# Substitutions in a minibinder against an HU domain-containing protein

The target was an HU domain-containing protein from Bacteroidaceae.

Target sequence: MKKTVTYSVVGRVNPADRESGEVKYYAQSQARGEMGIREIAERIHQMCTVTRADVMAVLTGLEDIVSEGLQGGEIVRLGELGSLQLSLSGEGAATEDTYTDSMIEKVRVLFRPGTVMQEAINNLAFEKVPVKYKKEEEEEEEEEGGLGA

Starting binder sequence: SGESLDQLLRRWKAAMRELENIIRNAPDPNSPEARRRIAAQMRRILEIFSEIGDYFGRELRRRLRGQ

Predicted starting complex, target first:
């Protein structure tokens, strides 16, 4: 089967001219499926002699350690995969001396992909598919397509 | 050639086990000394995971070049 990135098209009213009511259609990424942590662990297990249980322990331990690093204000680097760090936004102050932490309104986790991952998504092939709005619809589609159909 | 995936995952597992030992054997896990040891071990574990990420990055780069 050819590897493709699946997308659907979504209509939107032109934000620059809402009065005209003109609708344009844009691509929206539609996930083909989900690779869960247990499948990831199985694939890693197949690449080495480490047991599946030990790989699972490594992966779940990573969740805790990444969280601790972020809570401590660290940039968490995952090698060539990329890095994670917190991003802050909120109110501004007229001078540095008057800024307080109560002016911070939102905290986000940002992922910055490594250069190799960016290179991997050059030259993608795309496949248009029907819209999938819910996990229930995705699960039903997979059952109908893979199991029951 | 670098460290194999097997070696990296074994080092990671051992480092995780050491973290568990540090926590279990601390007389007071909330003491400044225990917190310092725990933080230091967590950084070592992250360094190993970064090496694992580097391993997969090299493998991906190889496949992009067709080698």

Nothing was tested at the bench; all structures and effects on binding were computed predictions.

## Isoleucine 45 to methionine, phenylalanine 56 to tyrosine

The Met45/Tyr56 variant showed poorer predicted binding than the starting design, which remained the template. Neither binder could be placed reliably on the target, so contacts could not explain the effect of these helix 2 substitutions.

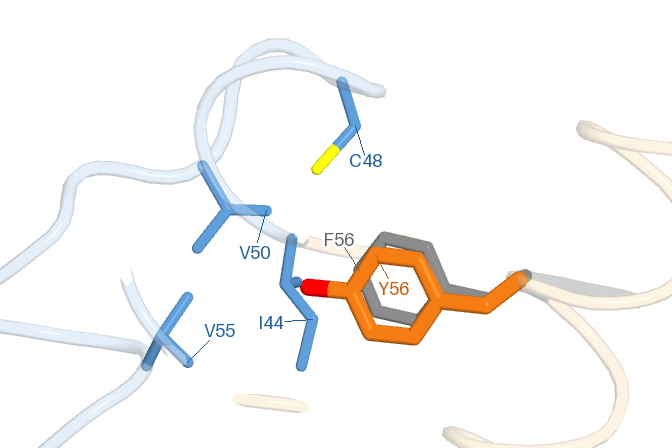
Phenylalanine 56 to tyrosine near target Ile44, Cys48 and Val55, with the old binder overlaid on the new pose (old side chain gray, new orange, target blue). Only one of the repeated predictions is pictured each time, with dashes for its possible hydrogen bonds; the discussion ignores those that don't recur across predictions.

## Aspartate 6 to serine, serine 50 to glutamate

With Ser6 in helix 1 and Glu50 in helix 2, the binder's predicted affinity was about the same. Its placement stayed uncertain, and neither substitution was kept.

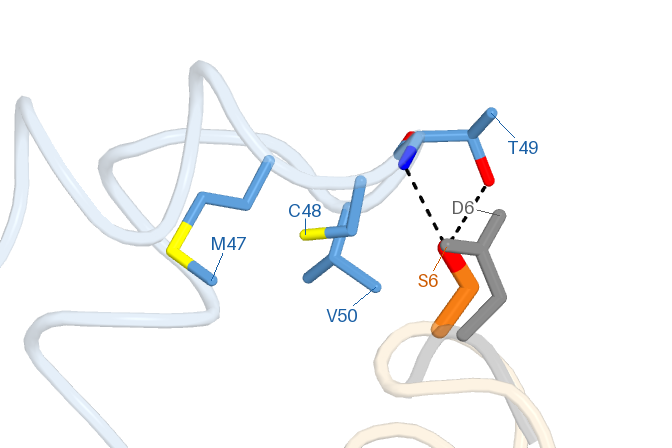
Aspartate 6 to serine near target Cys48 and Thr49.

## Leucine 9 to tryptophan, tryptophan 12 to leucine

The Trp9/Leu12 variant brought no clear predicted gain or loss. Swapping these hydrophobic helix 1 residues left the binding mode unresolved, and the template stood.

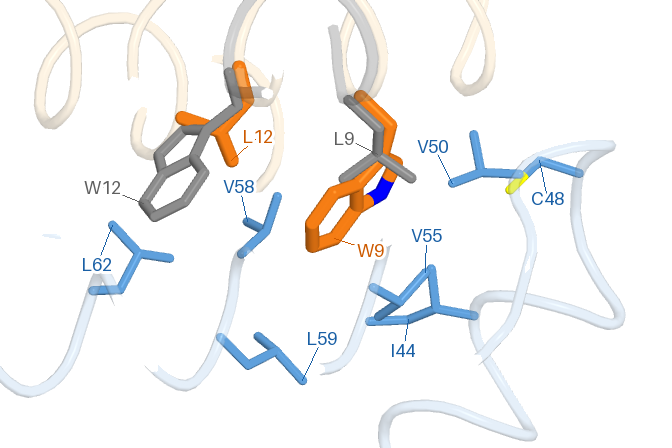
Leucine 9 to tryptophan and tryptophan 12 to leucine near target Val50, Val58 and Leu62.

## Phenylalanine 49 to leucine, serine 50 to glutamate

The Leu49/Glu50 variant showed better predicted binding and became the template. The binder now docked in a defined position, with its Leu49 against target Leu62 and Leu78 and its Glu50 against target Arg77. Glu50 had brought no gain alongside Ser6, which pointed to leucine fitting this aliphatic patch better than a ring, although neither substitution was tested alone.

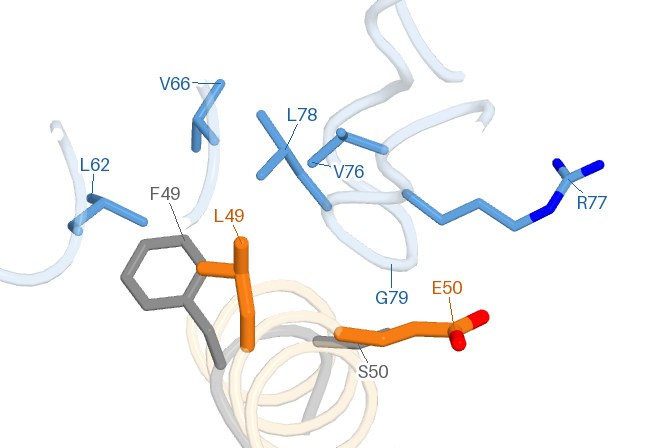
Phenylalanine 49 to leucine and serine 50 to glutamate beside target Leu62, Arg77 and Leu78.

## Leucine 5 to phenylalanine, methionine 16 to tryptophan

With Phe5 and Trp16, predicted affinity fell far below the template's. In helix 1, binder Leu5 had rested on target Met47 and Cys48, and binder Met16 on target Ile65. The variant had no reliable placement, perhaps because one or both rings were too bulky.

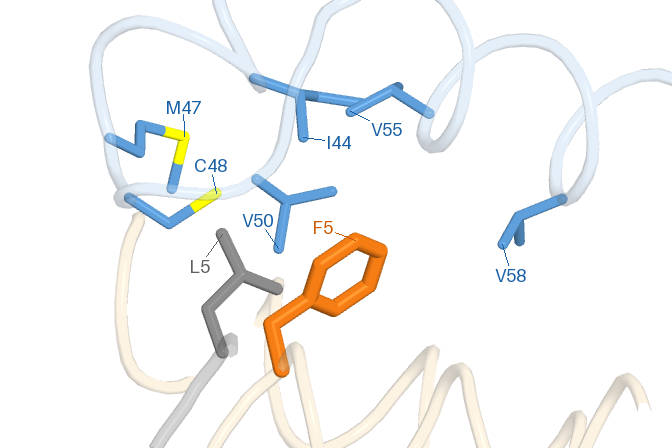
Leucine 5 to phenylalanine near target Met47 and Cys48.

## Methionine 16 to isoleucine, glycine 57 to valine

The Ile16/Val57 variant was dropped, as it was predicted to bind far worse. Binder Met16 had contacted target Ile65, while Gly57 in helix 2 had grazed target Glu80, Leu81 and Val116. Docking became uncertain. Both replacements branch close to the backbone, which may have strained the helices or crowded the interface.

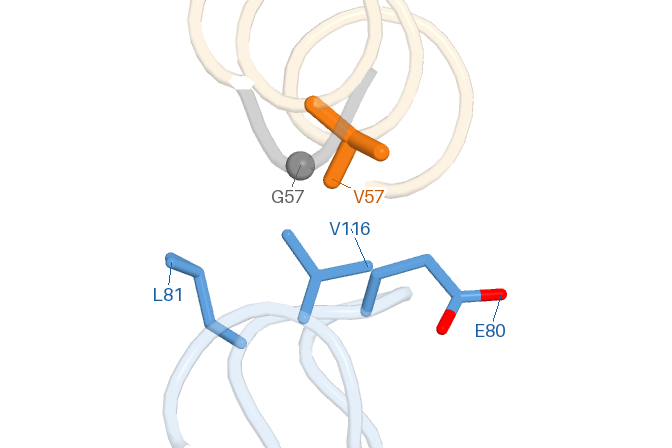
Glycine 57 to valine near target Glu80, Leu81 and Val116.

## Aspartate 6 to arginine, leucine 60 to tryptophan

The Arg6/Trp60 variant showed much poorer predicted binding. Binder Asp6 had hydrogen-bonded to target Thr49, and Leu60 in helix 2 had lain against target Val116 and Ala120. Either larger residue could have disrupted its site, but no trustworthy complex emerged to show how.

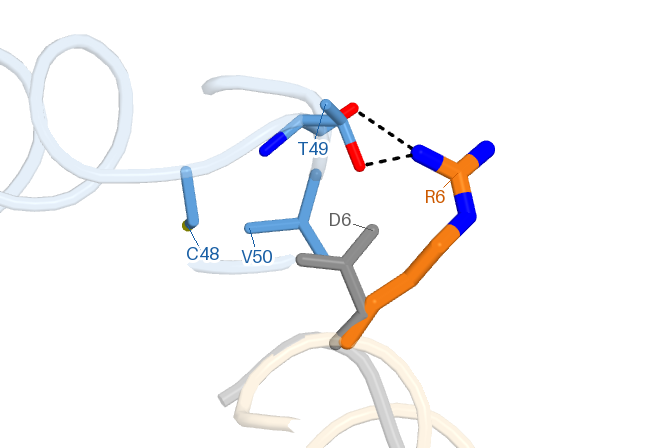
Aspartate 6 to arginine near target Cys48, Thr49 and Val50.

## Aspartate 54 to threonine, phenylalanine 56 to methionine

With Thr54 and Met56 in helix 2, computed affinity was sharply lowered and the binder's position became uncertain. Its Asp54 had hydrogen-bonded to the backbone of target Glu80 despite their like charges, and its Phe56 had covered target Ile44 and Met47. Any relief from repulsion was apparently outweighed by losing the bond, the aromatic packing or both.

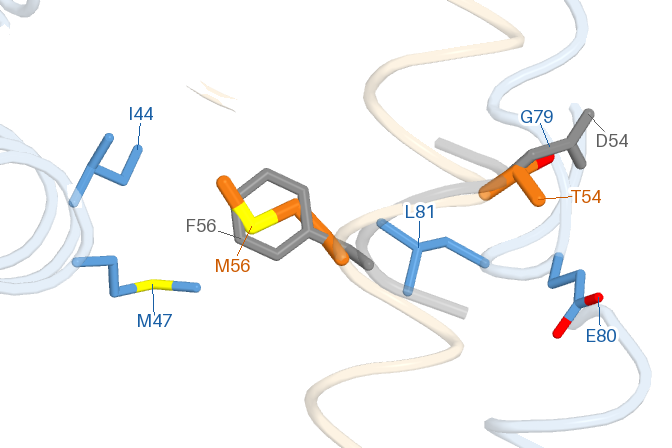
Aspartate 54 to threonine and phenylalanine 56 to methionine near target Ile44, Met47 and Glu80.

## Aspartate 6 to serine, lysine 13 to asparagine

The Ser6/Asn13 variant was a keeper, predicted to bind better, and became the template. Binder Ser6 preserved the hydrogen bonds to the backbone and side chain of target Thr49. Further along helix 1, Asn13 replaced lysine's salt bridge to target Asp54 with a hydrogen bond to that residue's backbone. Short polar side chains seemed to suit this region, though their separate contributions were unresolved.

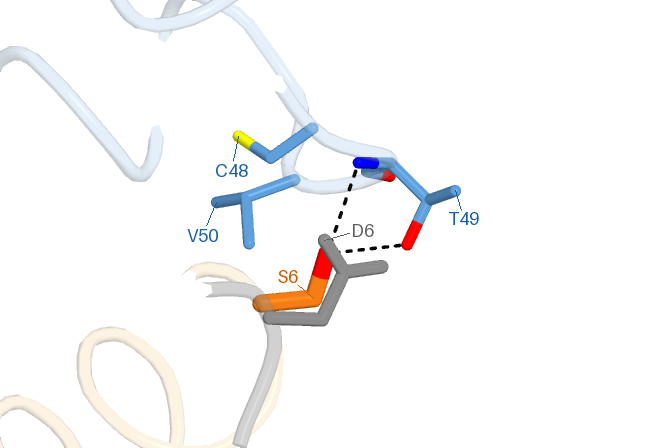
Aspartate 6 to serine beside target Cys48, Thr49 and Val50.

## Arginine 35 to glutamine, glycine 57 to alanine

The Gln35/Ala57 variant showed better modelled binding and was carried forward. Binder position 35, in helix 2, made no lasting target contact with either residue. Binder Ala57 settled against target Glu80 and Leu81, which glycine had only brushed. Its methyl group plausibly filled a small gap and stabilized the helix.

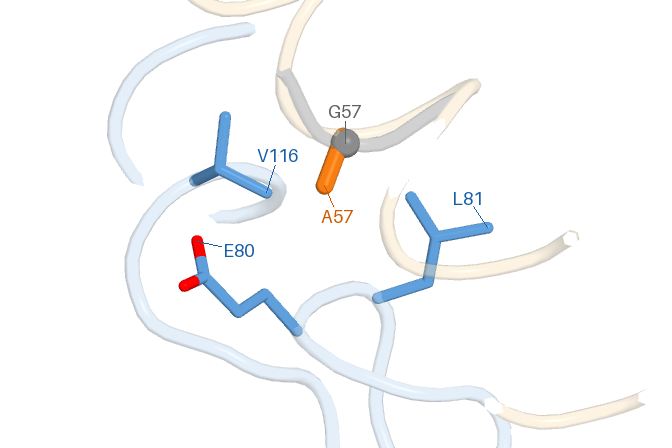
Glycine 57 to alanine beside target Glu80 and Leu81.

## Arginine 10 to serine, asparagine 13 to serine

With Ser10 and Ser13 in helix 1, predicted affinity was far lower than the template's. Binder Arg10 had hydrogen-bonded to target Thr49 and leaned on Val50, whereas serine held neither. Binder Ser13 lost the bond to target Asp54 and only skimmed Val58. Serine was probably too short at both sites.

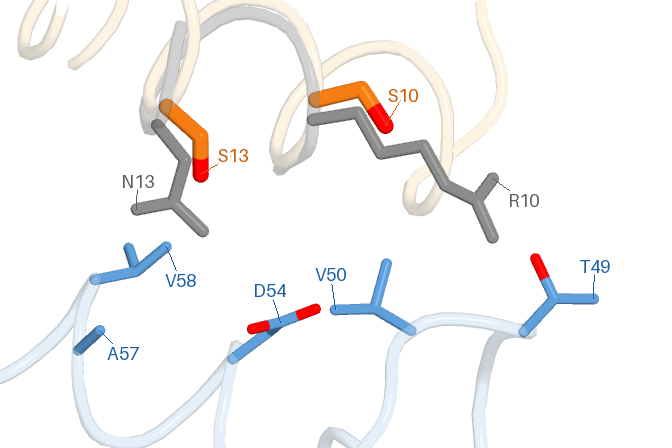
Arginine 10 and asparagine 13 to serine near target Thr49, Val50 and Asp54.

## Alanine 39 to arginine, leucine 49 to phenylalanine

The Arg39/Phe49 variant was discarded, with far worse predicted binding. Binder position 39, in helix 2, had no persistent target contact before or after. The restored Phe49 still met target Leu62 and Leu78, but binder Arg10 and Asn13 lost their bonds to the target backbone, and binder Met42 left target Ile65. The larger ring may have shifted the whole binder.

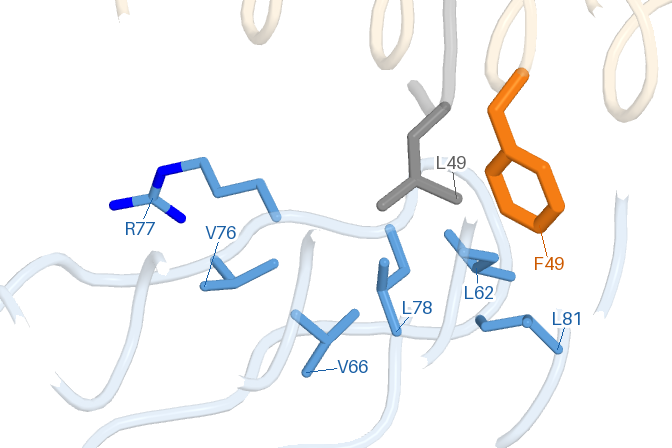
Leucine 49 to phenylalanine beside target Leu62 and Leu78.

## Methionine 42 to phenylalanine, tyrosine 55 to tryptophan

The Phe42/Trp55 variant showed better predicted binding and became the template. In helix 2, Phe42 kept methionine's contacts with target Ile65 and Glu68, while Trp55 pressed on target Met47, which tyrosine had scarcely reached. Binder Leu5 lost its own contact with Met47, but the broader aromatic surfaces presumably more than compensated.

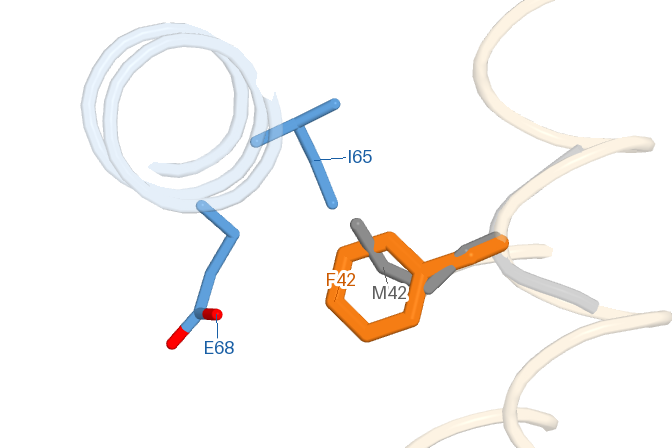
Methionine 42 to phenylalanine beside target Ile65 and Glu68.

## Serine 6 to alanine, leucine 60 to arginine

With Ala6 and Arg60, the binder's expected affinity dropped steeply, and it no longer docked reliably. Alanine lacked the hydroxyl for bonding to target Thr49, and arginine put a charge where leucine had met the nonpolar target residues Val116 and Ala120. Either could have caused the loss.

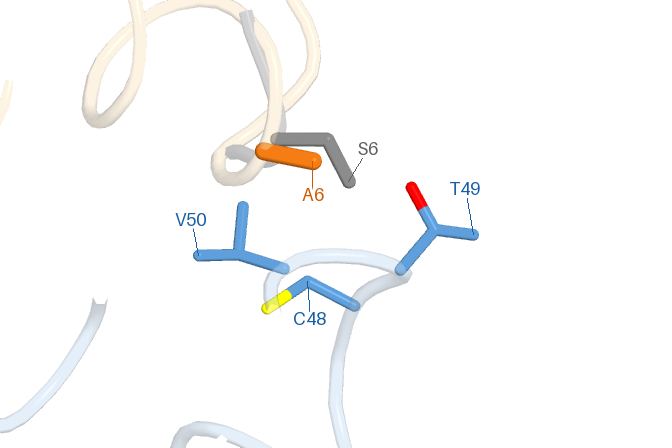
Serine 6 to alanine near target Thr49, with the variant overlaid on the template's pose.

## Leucine 5 to isoleucine, leucine 60 to phenylalanine

The Ile5/Phe60 variant was dropped for far worse predicted binding. Binder Leu5 had sat against target Cys48, whereas isoleucine only grazed it and Met47. Binder Phe60 contacted target Leu81 instead of Val116 and Ala120, although binder Ala57 picked up Val116. Both substitutions were hydrophobic, suggesting that shape mattered too.

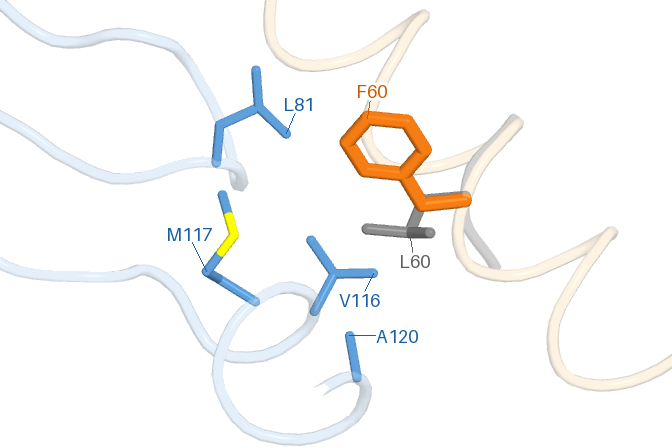
Leucine 60 to phenylalanine near target Leu81, Val116 and Ala120.

## Arginine 10 to lysine, phenylalanine 56 to valine

The Lys10/Val56 variant showed much poorer computed binding. Binder Lys10 retained the charge and the contact with target Val50, but lost the hydrogen bonds to Thr49. Binder Val56 reached only target Leu81, where phenylalanine had also covered Ile44 and Met47. Both losses probably contributed.

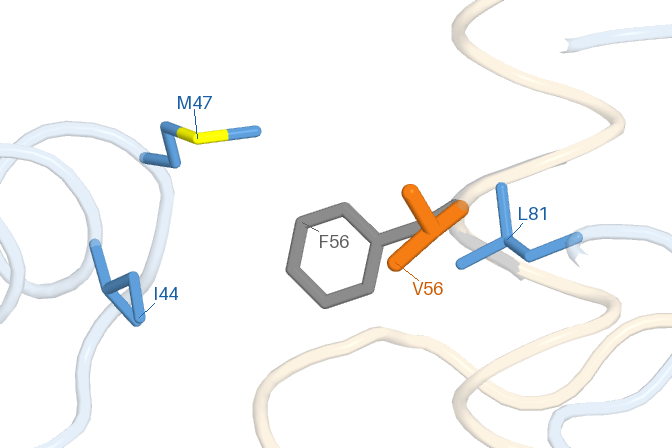
Phenylalanine 56 to valine near target Ile44, Met47 and Leu81.

## Alanine 57 to arginine, leucine 64 to phenylalanine

With Arg57 and Phe64, predicted affinity was greatly lowered and the binding mode became uncertain. Binder Ala57 had fitted against target Glu80 and Leu81, and Leu64, late in helix 2, against target Glu119 and Ala120. Arginine, like valine earlier, may have been too large for position 57 despite the nearby negative charge, though Phe64 could also have been responsible.

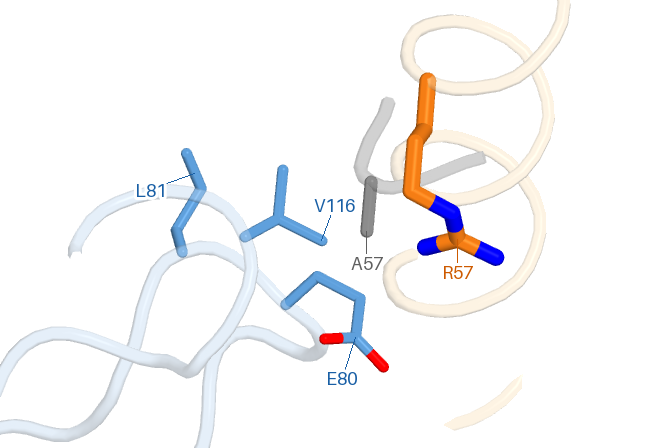
Alanine 57 to arginine near target Glu80, Leu81 and Val116.

## The resulting binder and the target's preferences

The best design was the template established by the Phe42/Trp55 variant, which also carried Ser6, Asn13, Gln35, Leu49, Glu50 and Ala57. It was predicted to bind far better than the start, with a confidently modelled interface.

Final binder sequence: SGESLSQLLRRWNAAMRELENIIRNAPDPNSPEAQRRIAAQFRRILEILEEIGDWFARELRRRLRGQ

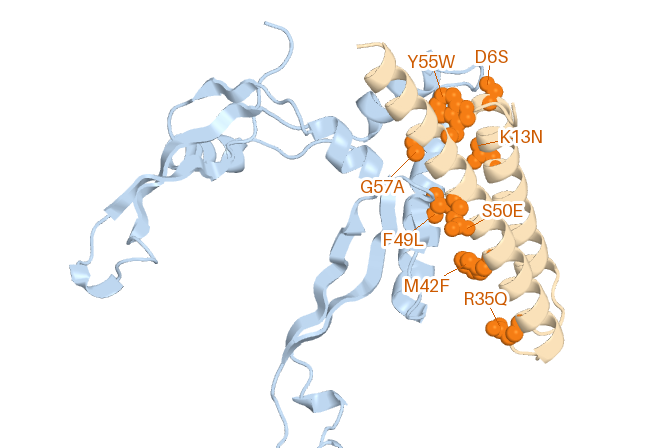
The final complex, with the target pale blue, the binder pale orange and side chains differing from the start as orange spheres.

The predictions favored a closely fitted hydrophobic face across both binder helices. In helix 1, Leu5, Leu9, Trp12 and Met16 covered a target surface running from Cys48 to Ile65. In helix 2, Phe42 and Ile45 met target Ile65, Leu49 met target Leu62 and Leu78, and the aromatic Trp55 and Phe56 shared target Met47. The binder's small Ala57 fitted against target Glu80 and Leu81, and its Leu60 and Leu64 lined the target helix around Ala120.

The favored polar contacts were hydrogen bonds from binder Ser6 and Arg10 to target Thr49, and from binder Asn13 to the backbone of target Asp54. Target Glu80 took a backbone hydrogen bond from binder Asp54 and a salt bridge from binder Arg61.

Because substitutions came in pairs, what to avoid was inferred rather than isolated. On the binder, the predictions argued against rings at 49 and 60, charge at 60, anything larger than alanine at 57, weakened hydrogen bonding at 6, 10 and 13, and replacing Leu5, Met16 or Phe56.